# Side-chain swaps in a minibinder against a cellobiose-specific IIA component

The target was the cellobiose-specific IIA component of a PTS system from Bacillota.

Target sequence: MGENTEQDLMEIIMNIIINAGNAKSDAMNAIRAAKNFDFELAEKNLKLAQDSELLAHNAQTQLLAKESDGQKIELNLLIVHSQDHLMNCITFNELARELIDLYKTMENKKD

Starting binder sequence: MDLADQLSPEEADALRELFRDLREAVVAATRGALRDLDERIESASPEEREEYRALRELQRASGIEAIRDLQTLQSIVLGDPEEDDYEAALA

Predicted starting complex, target first:
């Protein structure tokens, strides 16, 4: 459990947070595109958001595999913090999907 | 296009209530986490206490960010202003 194991764990934690942030950013851009009825761009950005969400989820899986090796108390709290980011982006991406679909419905009512 | 212009008043209000419920859930979850950290700070050694305070601030900032993202989304979708600042609620 040397210093390299703790450094690897921190890298995984940061990957969760960074990819969750990227997912939310892309989901927000997808919603903005849908508001302007640019659904090709909306779907492209939502796909990017979903890809980033998957990367964050895969990093979480790696994190769970390492959790059994014993952790400093600080790292355990960062693990909890990274989970908040992951769950937030999952919820945000699902909401973005529903809002894009709603904007598509509104386009069909425009005339 | 704002959804408020295309939804019935009842539908727009339901969506506003959903956004508010989501923000309140984030506040409640964040306050619980901060309370747990405050208890750890109270019983910690001076060195551990500083580390717990740093983690407390990170957790608080994350909660505020989540709330602001929801407010931004509500503004994008409904045109509602971003009025609330949860810094005091999460102090």
């Amino acid at each position: 459990m040397g210093e390299n194991t703790e450094q690897d764990l921190m890298e995984i934690i940061m990957n969760i947070i960074i990819n969750a942030g990227n997912a939310k950013s892309d989901a927000m851009n997808a919603i903005r595109a849908a508001k302007n009825f640019d659904f090709e761009l909306a779907e492209k950005n939502l796909k990017l958001a979903q890809d980033s969400e998957l990367l964050a989820h895969n990093a979480q899986t790696q994190l769970l595999a390492k959790e059994s090796d014993g952790q400093k108390i600080e790292l355990n709290l960062l693990i909890v913090h990274s989970q908040d980011h992951l769950m937030n982006c999952i919820t945000f991406n699902e909401l973005a999907r529903e809002l894009i679909d709603l904007y598509k419905t509104m386009e069909n009512k425009k005339d | 296009m704002d959804l408020a212009d295309q939804l019935s008043p009842e539908e727009a209000d339901a969506l506003r209530e959903l956004f508010r419920d989501l923000r309140e859930a984030v506040v409640a979850a964040t306050r619980g986490a901060l309370r747990d950290l405050d208890e750890r700070i109270e019983s910690a050694s001076p060195e551990e206490r500083e580390e717990y305070r740093a983690l407390r601030e990170l957790q608080r900032a994350s909660g505020i960010e989540a709330i602001r993202d929801l407010q931004t989304l509500q503004s994008i979708v409904l045109g509602d202003p971003e009025e609330d600042d949860y810094e005091a609620a999460l102090a």

Every structure and binding outcome here came from computation, not experiment.

## The N-terminal loop and nearby helix positions

Swapping in Q6L+L7M was predicted to give a stronger binder than the starting design. In the binder's N-terminal loop, Gln6 had rested against only the target's Met106, and Leu7 had lacked a steady partner. Leu6 reached target Phe37, Tyr103 and Met106, while Met7 met target Leu102 and Met106, the latter no longer touched by binder Met1 and Leu3. Fuller cover of this hydrophobic patch probably helped, though neither swap was tested alone. This became the best design so far.

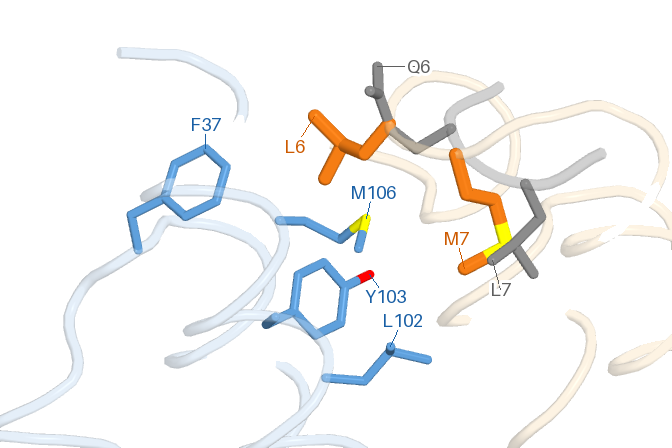
Q6L+L7M beside target Phe37, Leu102, Tyr103 and Met106, with old side chains gray, new ones orange and target residues blue. Dashes in these pictures mark polar contacts in a single prediction; only those that persist from model to model count as bonds in the text.

The binder with L3M+L55F was predicted to underperform the best design so far and was dropped. Binder Leu3 had lain against target Leu102 and Tyr103, and Leu55, in the binder's second helix, against target Leu77 and Val80. The variant could not be placed reliably, leaving the cause open.

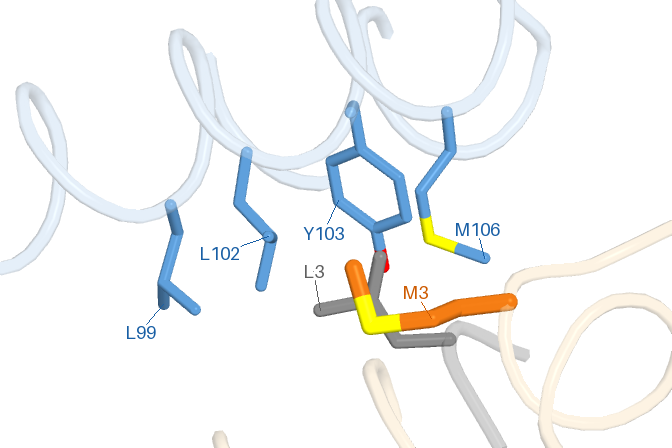
L3M beside target Leu99, Leu102, Tyr103 and Met106.

Modelling suggested that L22V made little difference to recognition of the target. Leu22, in the binder's first helix, had only grazed target Leu95, and the shorter valine had no lasting contact. There was apparently little to lose, and leucine stayed.

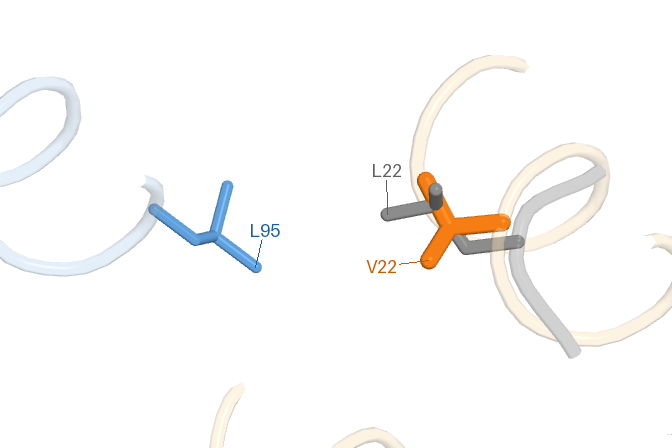
L22V beside target Leu95.

The computed outcome for L3K+E11P, against the best design so far, was a large loss, and the pair was discarded. No dependable pose emerged. Lysine put a charge where binder Leu3 had met target Leu102 and Tyr103, while proline replaced a first-helix glutamate that had brushed target Lys109. Either a charge on a nonpolar surface or a constrained backbone could have contributed.

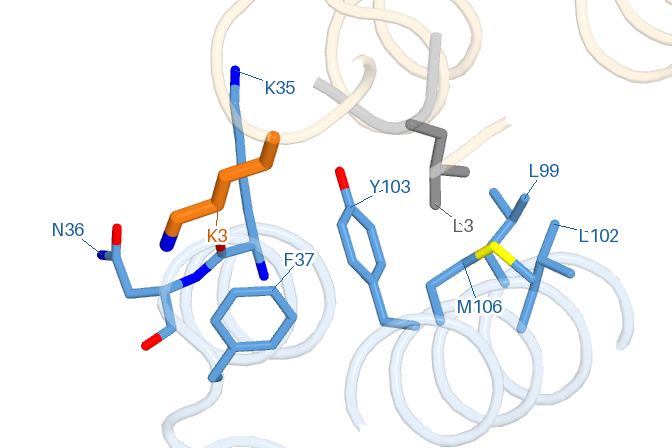
L3K, laid onto the earlier design's pose, near target Phe37, Leu99, Leu102, Tyr103 and Met106.

Swapping in L6K left a weaker predicted binder, so leucine was retained. Binder Leu6 had nestled among target Phe37, Tyr103 and Met106. The variant's placement was uncertain, but this single swap suggested that a charged side chain suited the patch poorly.

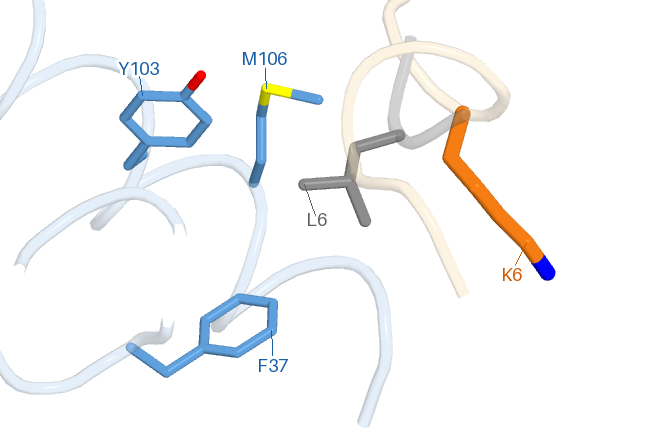
L6K beside target Phe37, Tyr103 and Met106.

## The second helix and the loop beside it

The binder with F19I+E51I+L55I+V77F was predicted to fall far below the best design so far and was set aside. Binder Phe19 had skimmed target Leu95 and Leu99, while binder Glu51, Leu55 and Val77 had met, respectively, target Ile73, the Leu77 and Val80 pair, and Tyr103. With four swaps and no trustworthy pose, the loss could not be assigned.

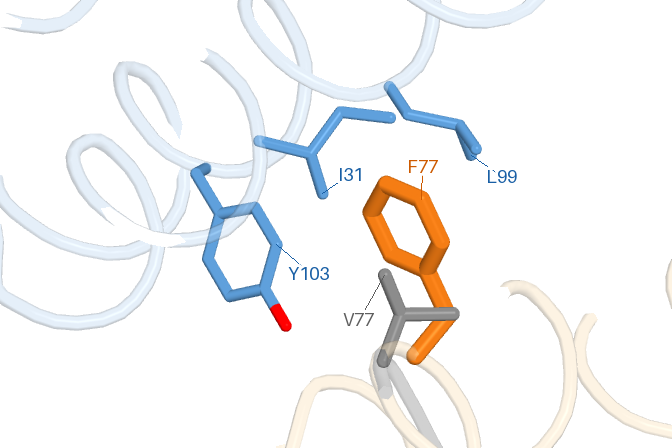
V77F beside target Ile31, Leu99 and Tyr103.

The model indicated that D2E+I76M left recognition about the same, and neither swap was kept. Like Ile76, binder Met76 touched target Arg32 and made a backbone hydrogen bond with target Lys35, but it also reached target Met28 and Ile31. Binder Glu2, however, lost the salt bridge that Asp2 had made to target Lys35. These changes, with small packing shifts elsewhere, may have cancelled out.

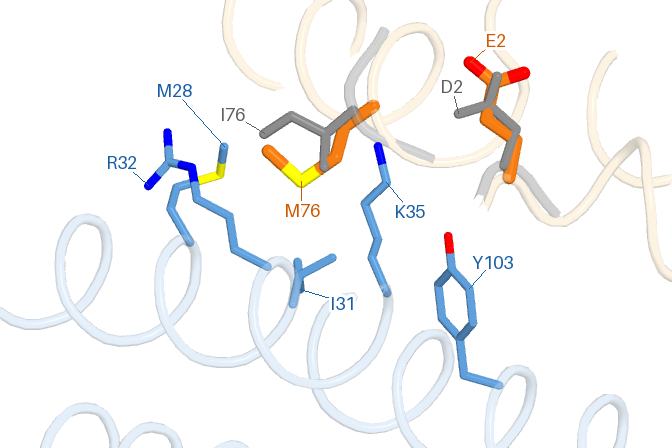
D2E+I76M beside target Met28, Ile31, Arg32, Lys35 and Tyr103.

For L3M+L6S+E65W+I76F, the predicted outcome was a large loss, and the step was rejected. It replaced two binder leucines that had touched target Tyr103, removed binder Glu65's salt bridge to target Lys24, and enlarged the residue beside target Arg32. The new contacts could not be determined, though a small, polar serine seemed a poor substitute for binder Leu6.

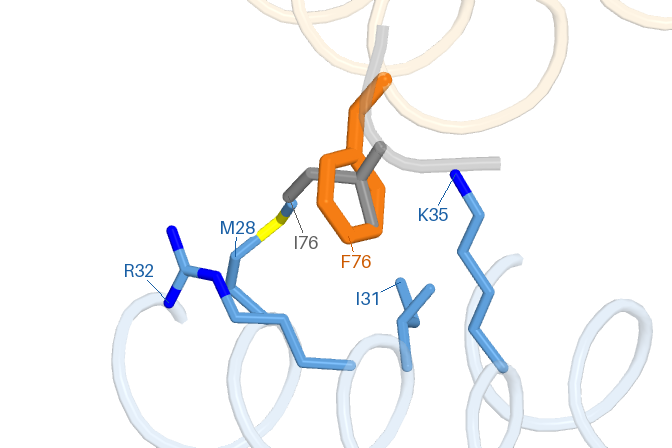
I76F beside target Met28, Ile31, Arg32 and Lys35.

Swapping in M7F+Q59S was predicted to leave a far weaker binder, which was dropped. Binder Met7 had lain across target Leu102 and Met106, whereas binder Gln59 had scarcely reached target Val80 and Asp84. A rigid ring may have fitted less well than flexible methionine, but there was no reliable pose to confirm this.

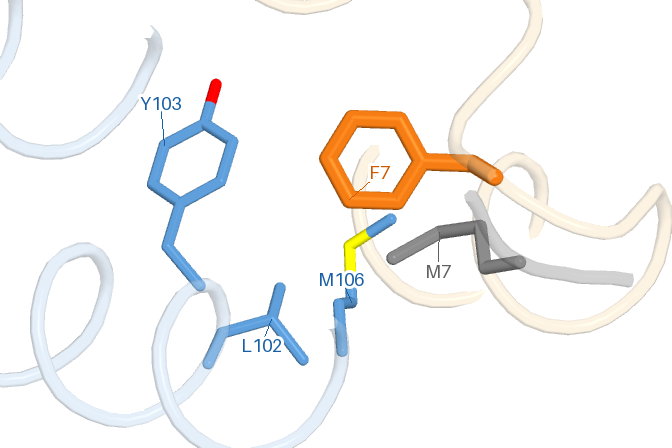
M7F beside target Leu102, Tyr103 and Met106.

The binder with M1P+I76L was predicted to outbind the best design so far and took its place. Binder Pro1 kept Met1's contact with target Phe37 and its backbone hydrogen bond to target Tyr103, but lost a bond to the backbone of target Lys35. Binder Leu76 preserved the isoleucine's contacts and added target Ile31. A stiffer terminus or a better-placed branch could have explained the gain.

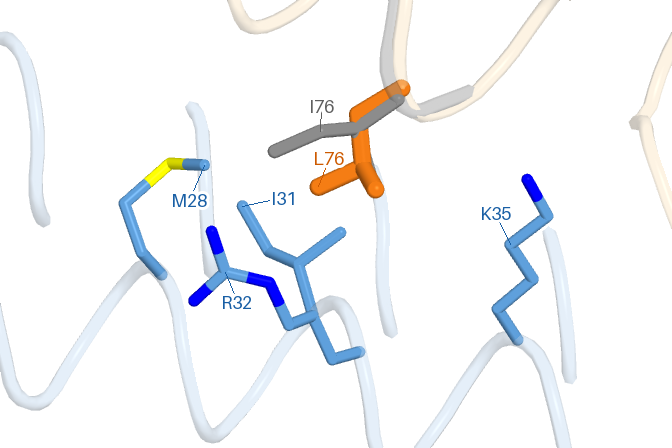
I76L beside target Met28, Ile31, Arg32 and Lys35.

Modelling suggested that T72D did not appreciably affect recognition, and threonine remained. Binder Thr72 had made only glancing contact with target Met28, and aspartate found no steady partner. The position was probably peripheral enough to tolerate a charge.

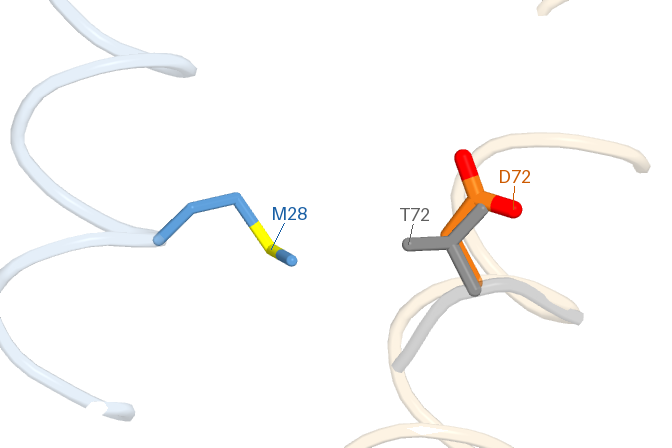
T72D beside target Met28.

## Around the target's Met106

The computed outcome for L6P+E51D+A66P+L70I was a large loss, and none of the swaps survived. Binder Leu6 had been well seated in its hydrophobic patch, while binder Glu51, Ala66 and Leu70 had lightly touched target Leu77, Asn88 and Leu95, respectively. No credible complex resulted. Losing Leu6 and putting proline inside the binder's second helix were both plausible causes.

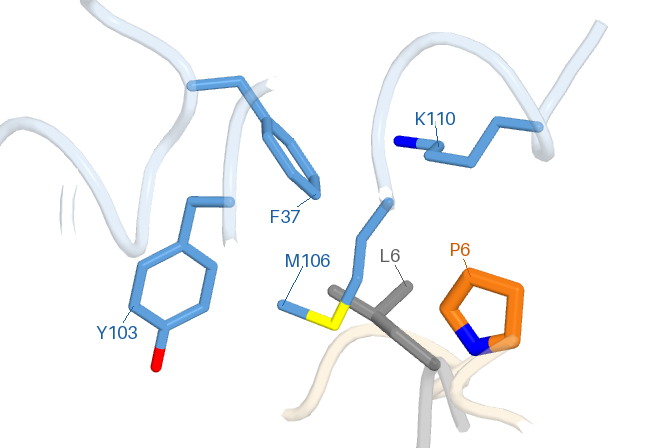
L6P beside target Phe37, Tyr103, Met106 and Lys110.

Swapping in M7H+L15Y gave a much weaker predicted binder, which was discarded. Binder Met7 had covered target Leu102 and Met106, and binder Leu15 had just reached that same leucine. More polar rings may have suited this greasy surface badly, although the variant's position was unresolved.

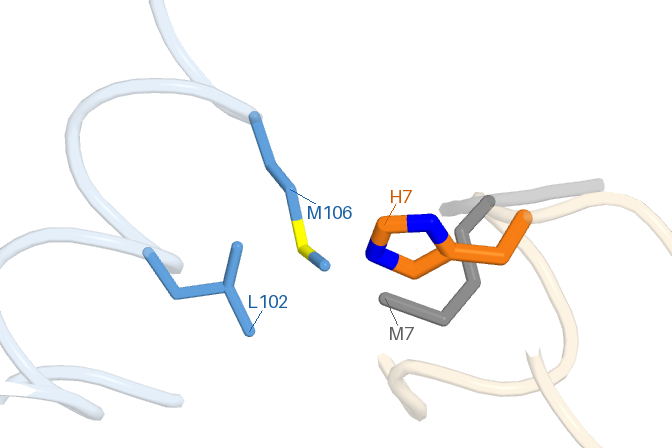
M7H beside target Leu102 and Met106.

The binder with L6N+E65R was predicted to underperform the best design so far by a wide margin and was not kept. Binder Asn6 held on to target Met106 but lost Phe37 and Tyr103, and binder Arg65 forfeited the salt bridge to target Lys24. Despite some new contacts elsewhere, binder Pro1 also lost its hydrogen bond to target Tyr103, and binder Met7 left target Leu102, suggesting a less well-seated loop.

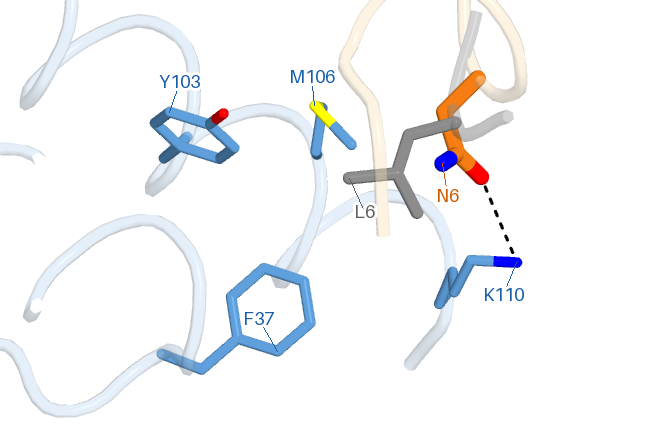
L6N beside target Phe37, Tyr103, Met106 and Lys110.

The model suggested that L6Y+E51L greatly hindered recognition, and the pair was dropped. Binder Tyr6 lay against target Met106 and Lys110, giving up Phe37 and Tyr103. Binder Leu51 met target Ile73, where the glutamate had only grazed target Leu77. The loop seemed the likelier source of the loss, with tyrosine perhaps too large for leucine's niche.

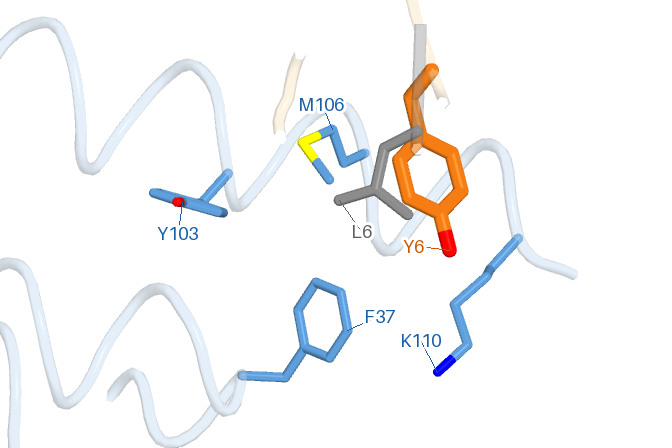
L6Y beside target Phe37, Tyr103, Met106 and Lys110.

## Along the second helix

The predicted outcome for Q59R, against the best design so far, was a gain, and the swap was carried forward. Binder Gln59 had hardly touched target Val80 and Asp84, whereas Arg59 formed a salt bridge with that aspartate. Arginine's greater reach and positive charge probably accounted for the improvement.

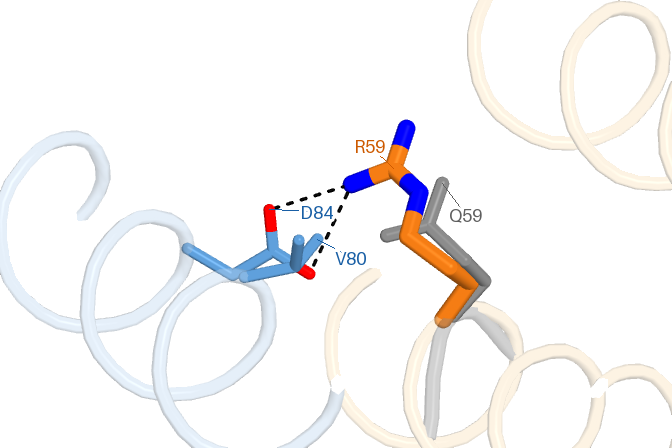
Q59R beside target Val80 and Asp84.

Swapping in L34M+E51F+A54G+S62A left a stronger predicted binder, which became the best design so far. Binder Glu51 had by then rested on target Ile73, and Phe51 spanned both that residue and target Leu77, which binder Gly54 also brushed. Binder Ala62 kept the serine's contact with target Asp84, and position 34 still had no steady partner. Elsewhere, binder Leu58 gained target Val80, while some packing was lost, including binder Met7 against target Leu102. A ring lying over two aliphatic side chains was a plausible benefit, but no step isolated it.

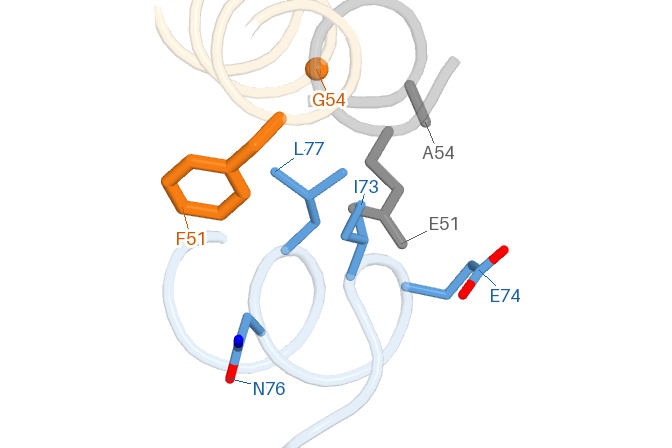
E51F+A54G beside target Ile73, Glu74, Asn76 and Leu77.

The binder with E65Y+A66S roughly matched the best design so far in predicted binding and was not adopted. Binder Tyr65 lost the glutamate's salt bridge to target Lys24, and binder Ser66, like alanine, only skimmed target Asn88. The bridge appeared dispensable, perhaps because binder Asp69 paired with the same lysine.

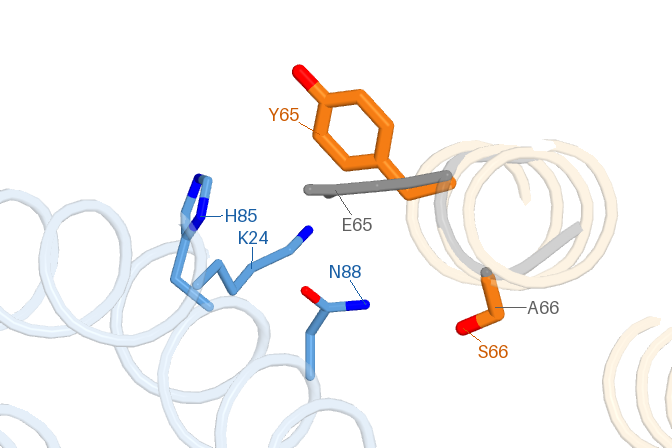
E65Y+A66S beside target Lys24, His85 and Asn88.

Modelling suggested that L55I+E65F+D69E+V77T severely hindered recognition, and the step was rejected. Binder Phe65 lost the bridge to target Lys24, but a similar loss had just been tolerated. Binder Ile55, Glu69 and Thr77 all kept their predecessors' partners, while binder Phe51 traded target Ile73 for Leu75. Threonine's hydroxyl may have been unwelcome against target Leu99 and Tyr103, but the contacts did not explain so large a loss.

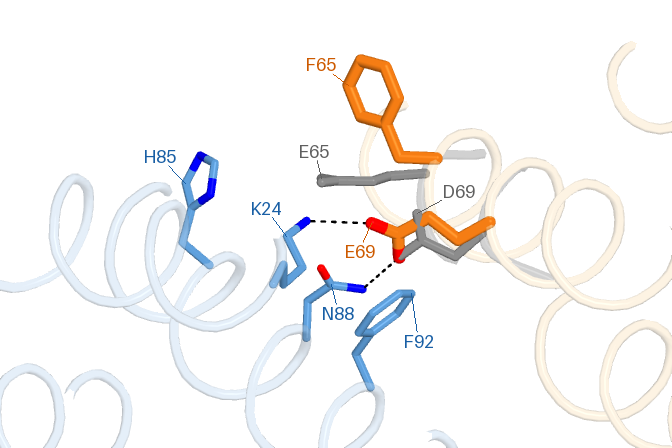
E65F+D69E beside target Lys24, His85, Asn88 and Phe92.

## The whole interface

The best design overall carried M1P+Q6L+L7M+L34M+E51F+A54G+Q59R+S62A+I76L. It was predicted to bind far better than the start, with a confidently modelled interface.

Final binder sequence: PDLADLMSPEEADALRELFRDLREAVVAATRGAMRDLDERIESASPEEREFYRGLRELRRAAGIEAIRDLQTLQSLVLGDPEEDDYEAALA

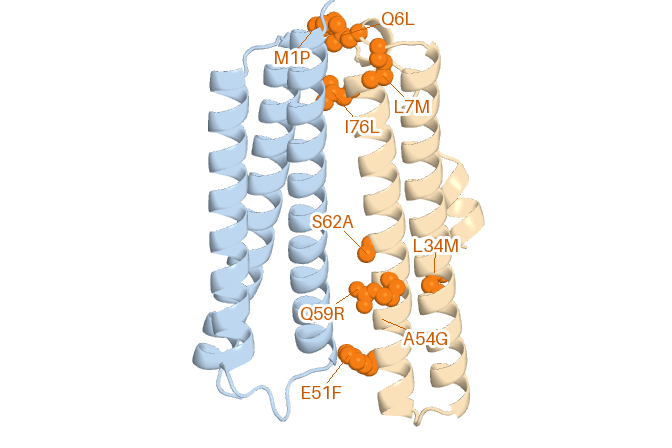
The final complex, with the target pale blue, the binder pale orange and side chains that differ from the start as orange spheres.

The predictions favored a hydrophobic binder loop over the target's Phe37, Leu102, Tyr103 and Met106, with leucine at positions 3 and 6 and methionine at 7. The evidence was clearest for Leu6, since positions 3 and 7 changed only alongside others.

Along the binder's second helix, they favored nonpolar ends and a charged middle. Binder Phe51, Leu55 and Leu58 covered the target's surface from Ile73 to His81. Binder Leu73, Leu76 and Val77 covered the region around target Met28, Ile31, Leu95 and Leu99. Between them, binder Arg59 paired with target Asp84, a gain seen in isolation, and binder Asp69 paired with target Lys24. Binder positions 22 and 72, and apparently 65, had some latitude.

The predictions argued against charged, polar or aromatic replacements for the loop's hydrophobic residues. Less certainly, because the swaps came in groups, they also disfavored proline within the helices and changes to binder Leu55 or Val77.